Designing a minibinder for a flavin reductase-like protein

The surface our binder covers combines exposed backbone, aromatic side chains and many arginines and lysines. It belongs to a flavin reductase-like domain-containing protein from Petrotogaceae.

Target sequence: MSINRFSEKIVMPVCLITVKSDSFINSMTVAWSTPLSANPPLFGFAIKKQRYTYPMLMKEKEFTVTFLPYEKSELSVKLGRISAREGDKLLAAGVKLKGSEFVKAPYILDGYFSMECTLENTFTTGDHELVVGKVVAIHENEGSLENLKPLMYLTKDTFSTIDEGKIKKIDTKKVIEEIRKKLKRGVQGD

The 83-residue starting binder: MTEAELERLSNEELLARLRRLLAREPDPVFLSNVSPETQAVIAILRRRAEEAEAANGGPLNGDGPSGPASDAVEDLLRAAAQR

This is the structural model for those sequences.
Amino acid sequence: MSINRFSEKIVMPVCLITVKSDSFINSMTVAWSTPLSANPPLFGFAIKKQRYTYPMLMKEKEFTVTFLPYEKSELSVKLGRISAREGDKLLAAGVKLKGSEFVKAPYILDGYFSMECTLENTFTTGDHELVVGKVVAIHENEGSLENLKPLMYLTKDTFSTIDEGKIKKIDTKKVIEEIRKKLKRGVQGD
Amino acid sequence: MTEAELERLSNEELLARLRRLLAREPDPVFLSNVSPETQAVIAILRRRAEEAEAANGGPLNGDGPSGPASDAVEDLLRAAAQR
């Protein structure tokens, strides 16, 4: 693996960024995103300046983020590899939209979790910009962690999700006590 | 030029031709706004980028094909829109 392909082993949930300019609504697919802060609530994602969505985002300064379920892998490819320069791809893909409470951009109902964001800041980070959004509202379609089936991007348009047979809860108190006992023995010379 | 003749051009030759074509185009916000030859040049460059992306893999992080030729197309379209 070349050093420039380092991100292929960093498996992340797939989300959609949606922006509205006048009556035109556009969305793009993001596999490079992260929570950044709890207070204030900040979310970040990477975008190249060359993307059709980038000038819309910088002009409107409001957007939504929608995390997709495993079943929506084809939607993620349609929106991630087709440009709005070709036409209204959201309409062509049959995407379901709902009006937001605080921002102009609607959010996509085909996801399991959506956030309404205002543009907080941007930073140049090599060949991408890090866009930082302040989260001003959330919309949940799935409340249970055990039922969550996030779309996870692996590489070469290959996807995975959570195996419900592999969900494990750790006894944190027990684990902490084990290591603390070893640390006390080391300090006492036991 | 015919589509077959355009298909023989290198990416560098197609990008140079695209720059000249866009100087005469009105508003390239949507591809339907530009001439058929301009659309054909862009389509060839995007298809080549899609083929390279399929062969080499690429992040699912965008709204269109990626790579140097595709990025150059978008740079030219943005510059033309700002005239």

Binder loop 58–64 lies against target T29, A31, W32 and G80, binder loop 28–31 meets target R85, and the binder's fourth helix faces target K48, K49 and Q50. All structures and changes in binding here are computed, not measured. Mutations are always in the binder, and each variant is compared with its parent, the best design so far.

R24 has no steady target contact, while R46, in the third helix, sits near target R85. Tell me, does R24T with R46F compromise binding? It doesn't; predicted binding strengthens, and both are kept. T24 stays clear of the target, F46 grazes target S83, and binder S66 gains a hydrogen bond to target R51. Relief of repulsion between the arginines may explain the gain, though neither mutation is tested alone.

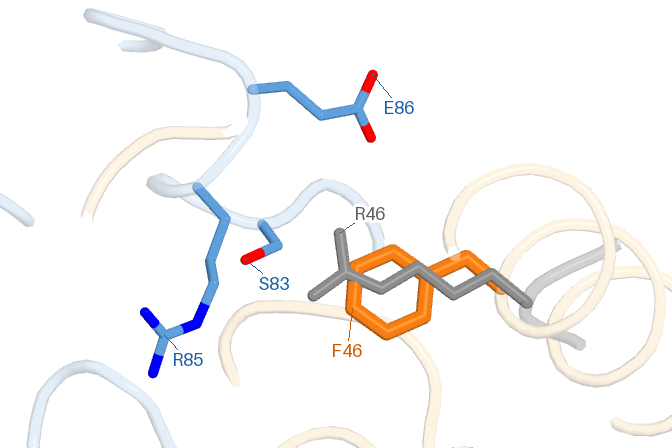
R46F near target S83, R85 and E86, with the old side chain gray, the new one orange and target residues blue. In every panel, a dashed line is a polar contact in that particular model; the text goes by what most predictions agree on, which may be fewer bonds.

L31 rests against target R85 and pairs with its backbone; R78 hydrogen-bonds to the backbone of target K49. With L31D and R78F, is binding tightened or loosened? Greatly loosened, by prediction. No reliable binding arrangement emerges, so the contacts cannot tell us why.

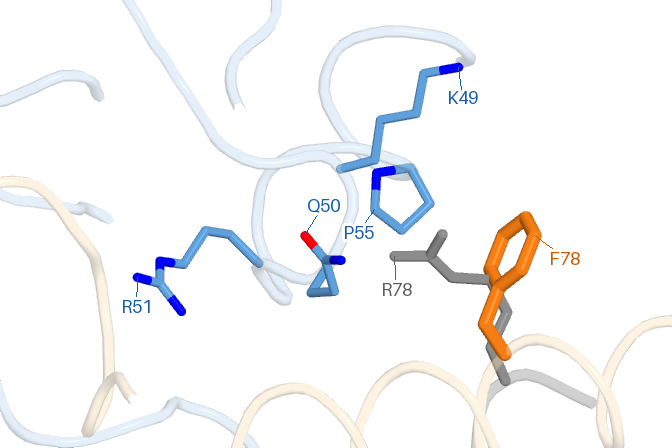
R78F near target K49, Q50, R51 and P55.

F30 touches target F24 and R85, N56's backbone bonds to target R5, L60 nestles against target Y153 and F159, and E74 forms a salt bridge with target R85. Could F30Y, N56L, L60K and E74K boost affinity? No, predicted affinity falls sharply, and the binder cannot be placed with confidence. Putting lysine into a largely nonpolar pocket and reversing a paired charge are both plausible causes.

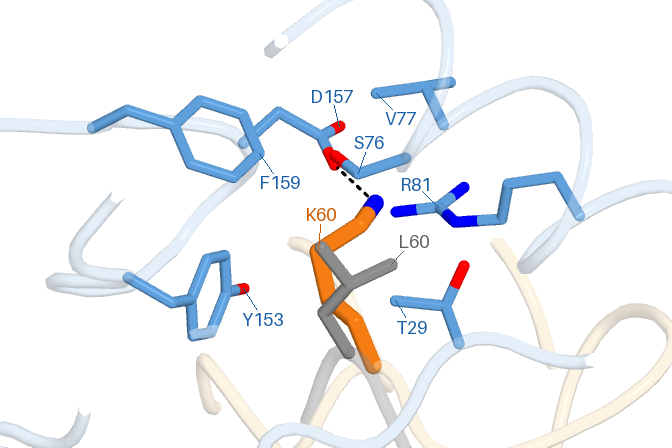
L60K among target T29, R81, Y153 and F159.

V29's backbone bonds to target R85, F46 grazes target S83, P59 lies against target W32, and E74 pairs with target R85. Judge the V29S, F46Y, P59D, E74L variant: does binding drop? Yes, it is predicted to drop steeply, with no dependable complex. Losing the proline's packing or the salt bridge could contribute.

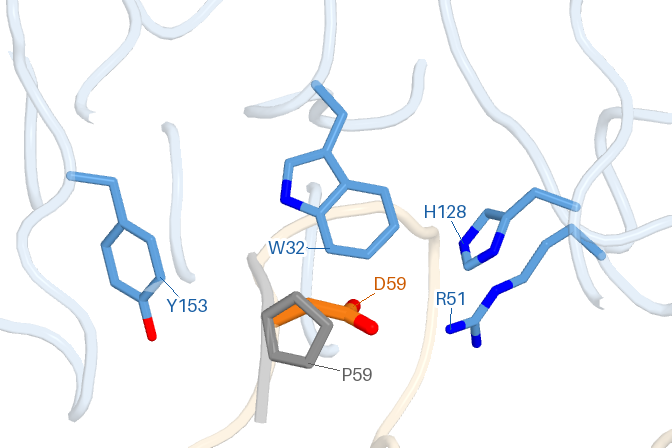
P59D near target W32, R51, H128 and Y153.

In the fourth helix, E74 touches target Q50 and R85, and R78 bonds to target K49. Is binding impaired by E74Q with R78W? Yes, modelled binding is impaired. W78 reaches target P55 and the Q50 backbone, but neutral Q74 loses target R85, and binder F30 leaves target F24. The new packing may not repay those losses.

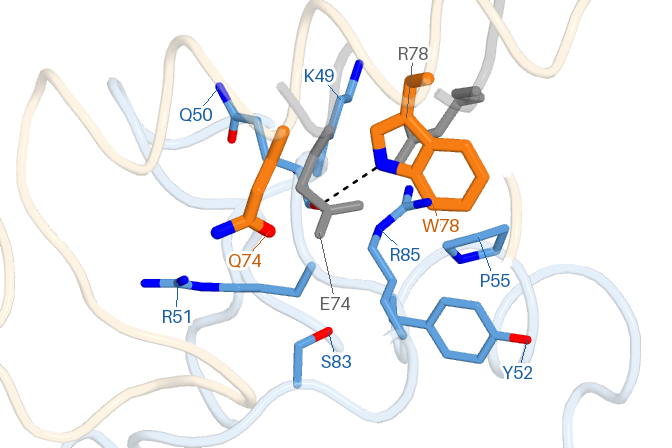
R78W and E74Q near target K49, Q50, P55 and R85.

L31 and E74 both contact target R85. Compare the L31I, E74H variant with the parent: which binds more tightly? The parent, by a wide predicted margin. The variant's placement is uncertain, but isoleucine branches closer to the backbone and histidine lacks the negative charge, so either might disturb the hold on that arginine.

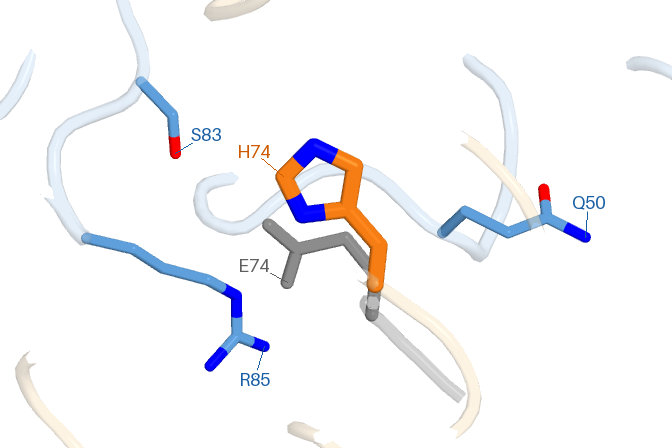
E74H near target Q50, S83 and R85.

A43, in the third helix, makes no lasting target contact, and R78 bonds to target K49's backbone. Do A43S and Q in place of R78 (R78Q) compromise binding? They don't; computed binding strengthens, and both carry forward. Q78 keeps the bond, S43 stays off the target, and binder P28 loses its backbone bond to target R85. The contacts offer no clear explanation, though less positive charge may suit this surface.

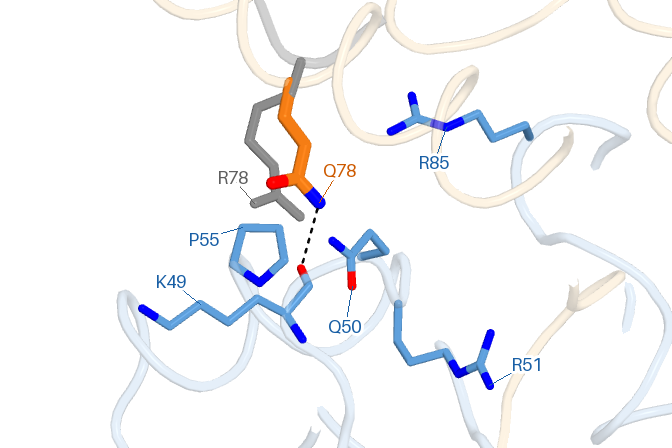
R78Q near target K49, Q50 and R51.

P28 brushes target R85, and F30 touches target F24 and R85. G62 pairs with target T29's backbone, while D63 hydrogen-bonds to target Y52, T53 and G80. With P28Y, F30L, G62V and D63Y, is binding tightened or loosened? Much loosened in the prediction, which finds no trustworthy fit. Bulkier residues may crowd this closely bonded loop.

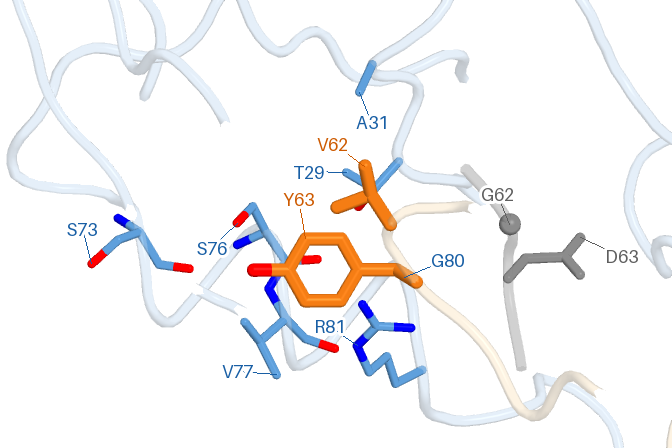
D63Y and G62V laid onto the parent's pose, near target T29, A31, G80 and R81.

G57 skims target T155 and K156, and L60 sits in the pocket by target Y153 and F159. Could G57D and L60F boost affinity? No, they are expected to reduce it. D57 pairs with target R5 but approaches the like charge of target E8. F60 adds target V77, yet binder G58 and N61 lose bonds to target Y153 and A46, respectively, suggesting a displaced loop.

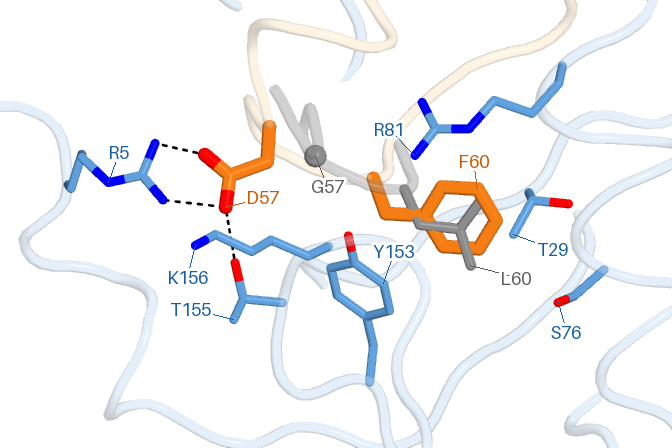
L60F and G57D near target R5, Y153, T155 and K156.

G64 pairs with target G80's backbone, and D75 hydrogen-bonds to target Q50. Judge G64E with D75E: does binding drop? Yes, predicted binding drops a long way. Both bonds survive and E64 adds a salt bridge to target R51, while binder V29 and S66 lose their hydrogen bonds. Perhaps the loop needs glycine's flexibility more than another charge pair.

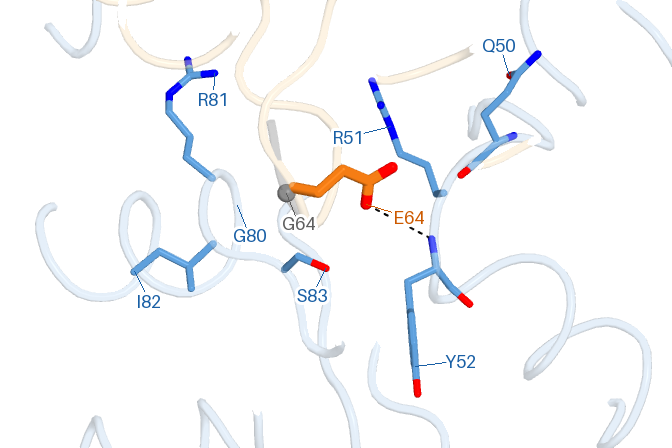
G64E near target R51, Y52, G80 and S83.

V29 bonds through its backbone to target R85, and Q78 bonds to target K49. Is binding impaired by V29A with Q78R? No, predicted binding is roughly preserved, and the parent stays. A29 bonds to target Y52 instead, binder P28 regains its bond to target R85, and R78 keeps the existing contact. This cautions us against crediting the earlier gain to glutamine alone.

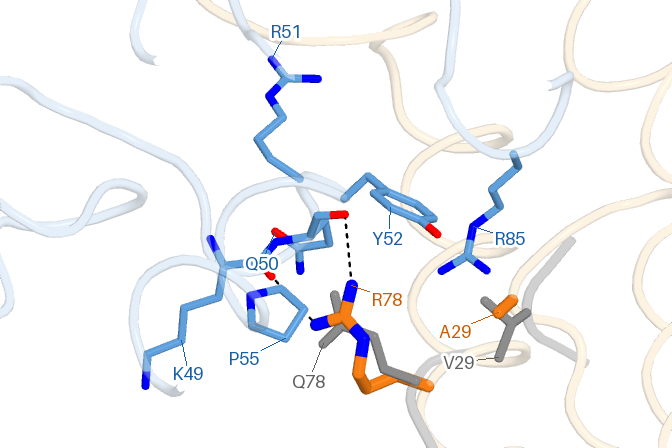
Q78R and V29A near target K49, Y52 and R85.

V29, F30 and E74 gather around target R85, while N61 hydrogen-bonds to the backbone of target A31, W32 and A46. Which binds more tightly, the V29W, F30W, N61D, E74W variant or the parent? The parent is predicted to, by far, and the variant has no convincing placement. Aspartate cannot donate hydrogen bonds as asparagine's amide does, though the three tryptophans could equally be responsible.

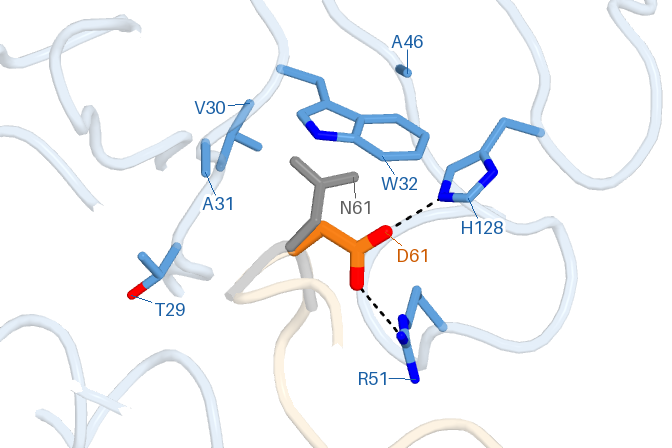
N61D near target A31, W32, A46 and R51.

S66, in a loop, hydrogen-bonds to target R51, and E74 pairs with target R85. Tell me, does S66D with E74D compromise binding? Yes, severely, according to the prediction. D66 forms salt bridges with target K48 and R51, and D74 with target R51 and R85. However, binder V29 loses its bond to target R85 and L31 its packing there, so the new pairs may come at the expense of fit.

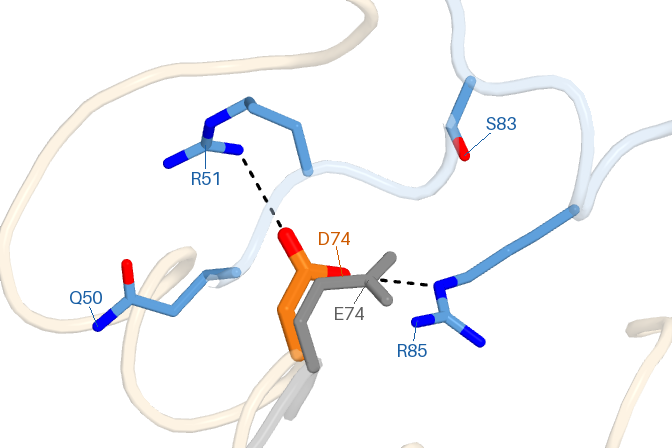
E74D near target Q50, R51, S83 and R85.

F30 touches target F24 and R85, F46 grazes target S83 and R85, G58's backbone bonds to target R81 and Y153, and L60 fills its pocket. With F30G, F46H, G58Y and L60I, is binding tightened or loosened? Markedly loosened, as modelled. Y58 keeps its bonds and I60 stays in the pocket, but G30 and H46 lose contact, and binder V29 and L31 lose their bonds to target R85. A weaker hold around that arginine is one likely cause.

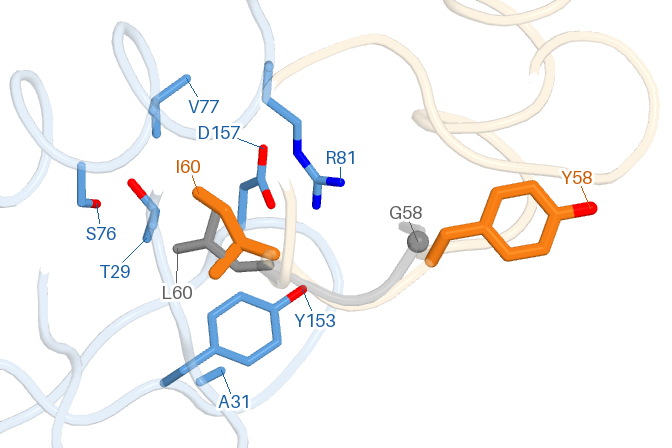
L60I and G58Y near target T29, R81 and Y153.

V29 bonds to target R85, P59 lies on target W32, L60 meets target Y153 and F159, and D63 bonds to target Y52 and T53. Could V29L, P59T, L60D and D63G boost affinity? No, expected affinity is far lower, and the complex is left uncertain. Burying a charge at position 60 while removing the side-chain bonds at 63 probably undermines the loop.

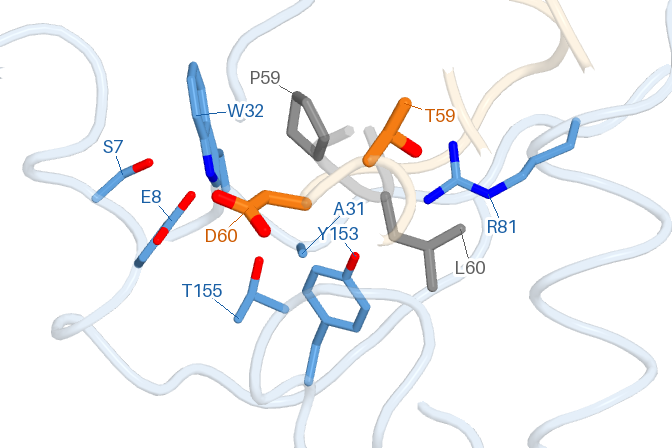
L60D and P59T laid onto the parent's pose, near target A31, W32, R81 and Y153.

E53, in the third helix, forms a salt bridge with target R81; R19, A54 and Q82 have no steady target contacts. Judge the R19E, E53M, A54I, Q82A variant: does binding drop? No, predicted binding climbs, and all four are kept. M53 lies against target R81, and binder D71 gains a salt bridge to target R51, while L60 loses target S76 and S66 loses its bond. Methionine may suit arginine's nonpolar stem, though the other mutations could act through overall charge or helix stability.

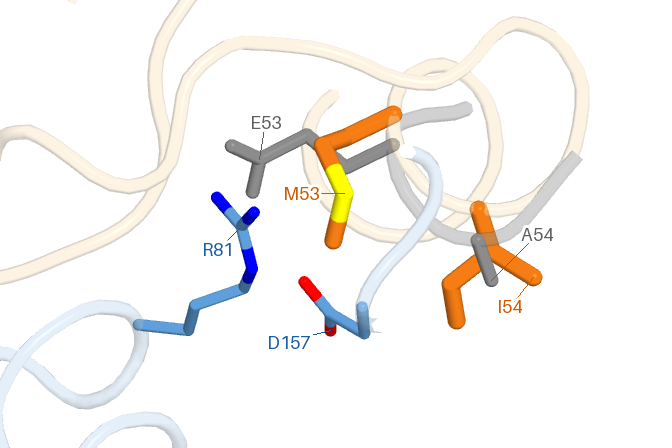
E53M and A54I near target R81 and D157.

That variant is the best overall, carrying R19E, R24T, A43S, R46F, E53M, A54I, R78Q and Q82A. It is predicted to bind far better than the start, with a confidently modelled interface.

Final sequence: MTEAELERLSNEELLARLERLLATEPDPVFLSNVSPETQAVISILFRRAEEAMIANGGPLNGDGPSGPASDAVEDLLQAAAAR

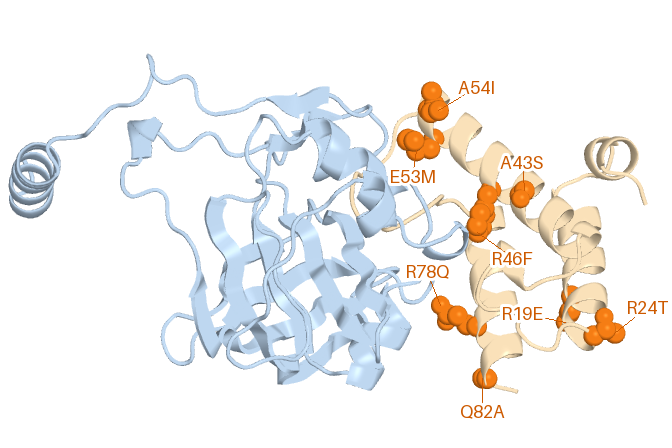
The final complex, with the target pale blue, the binder pale orange and side chains that differ from the start as orange spheres.

So what does this target want? The predictions favor an intact central binder loop: P59 against target W32, leucine at 60 in the pocket, the N61 amide and D63 carboxylate bonding to target backbone, and glycines at 58, 62 and 64. Around target R85, they favor nonpolar binder F30, L31 and F46, with glutamate at 74. Binder D71 and D75 supply further acidic contacts, methionine at 53 suits target R81, and either glutamine or arginine serves at 78.

The predictions disfavor variants that put charge at 60, add bulk to the central loop or replace E74, although grouped mutations leave individual blame uncertain. Even on this positively charged surface, they favor preserving the fit over collecting extra salt bridges.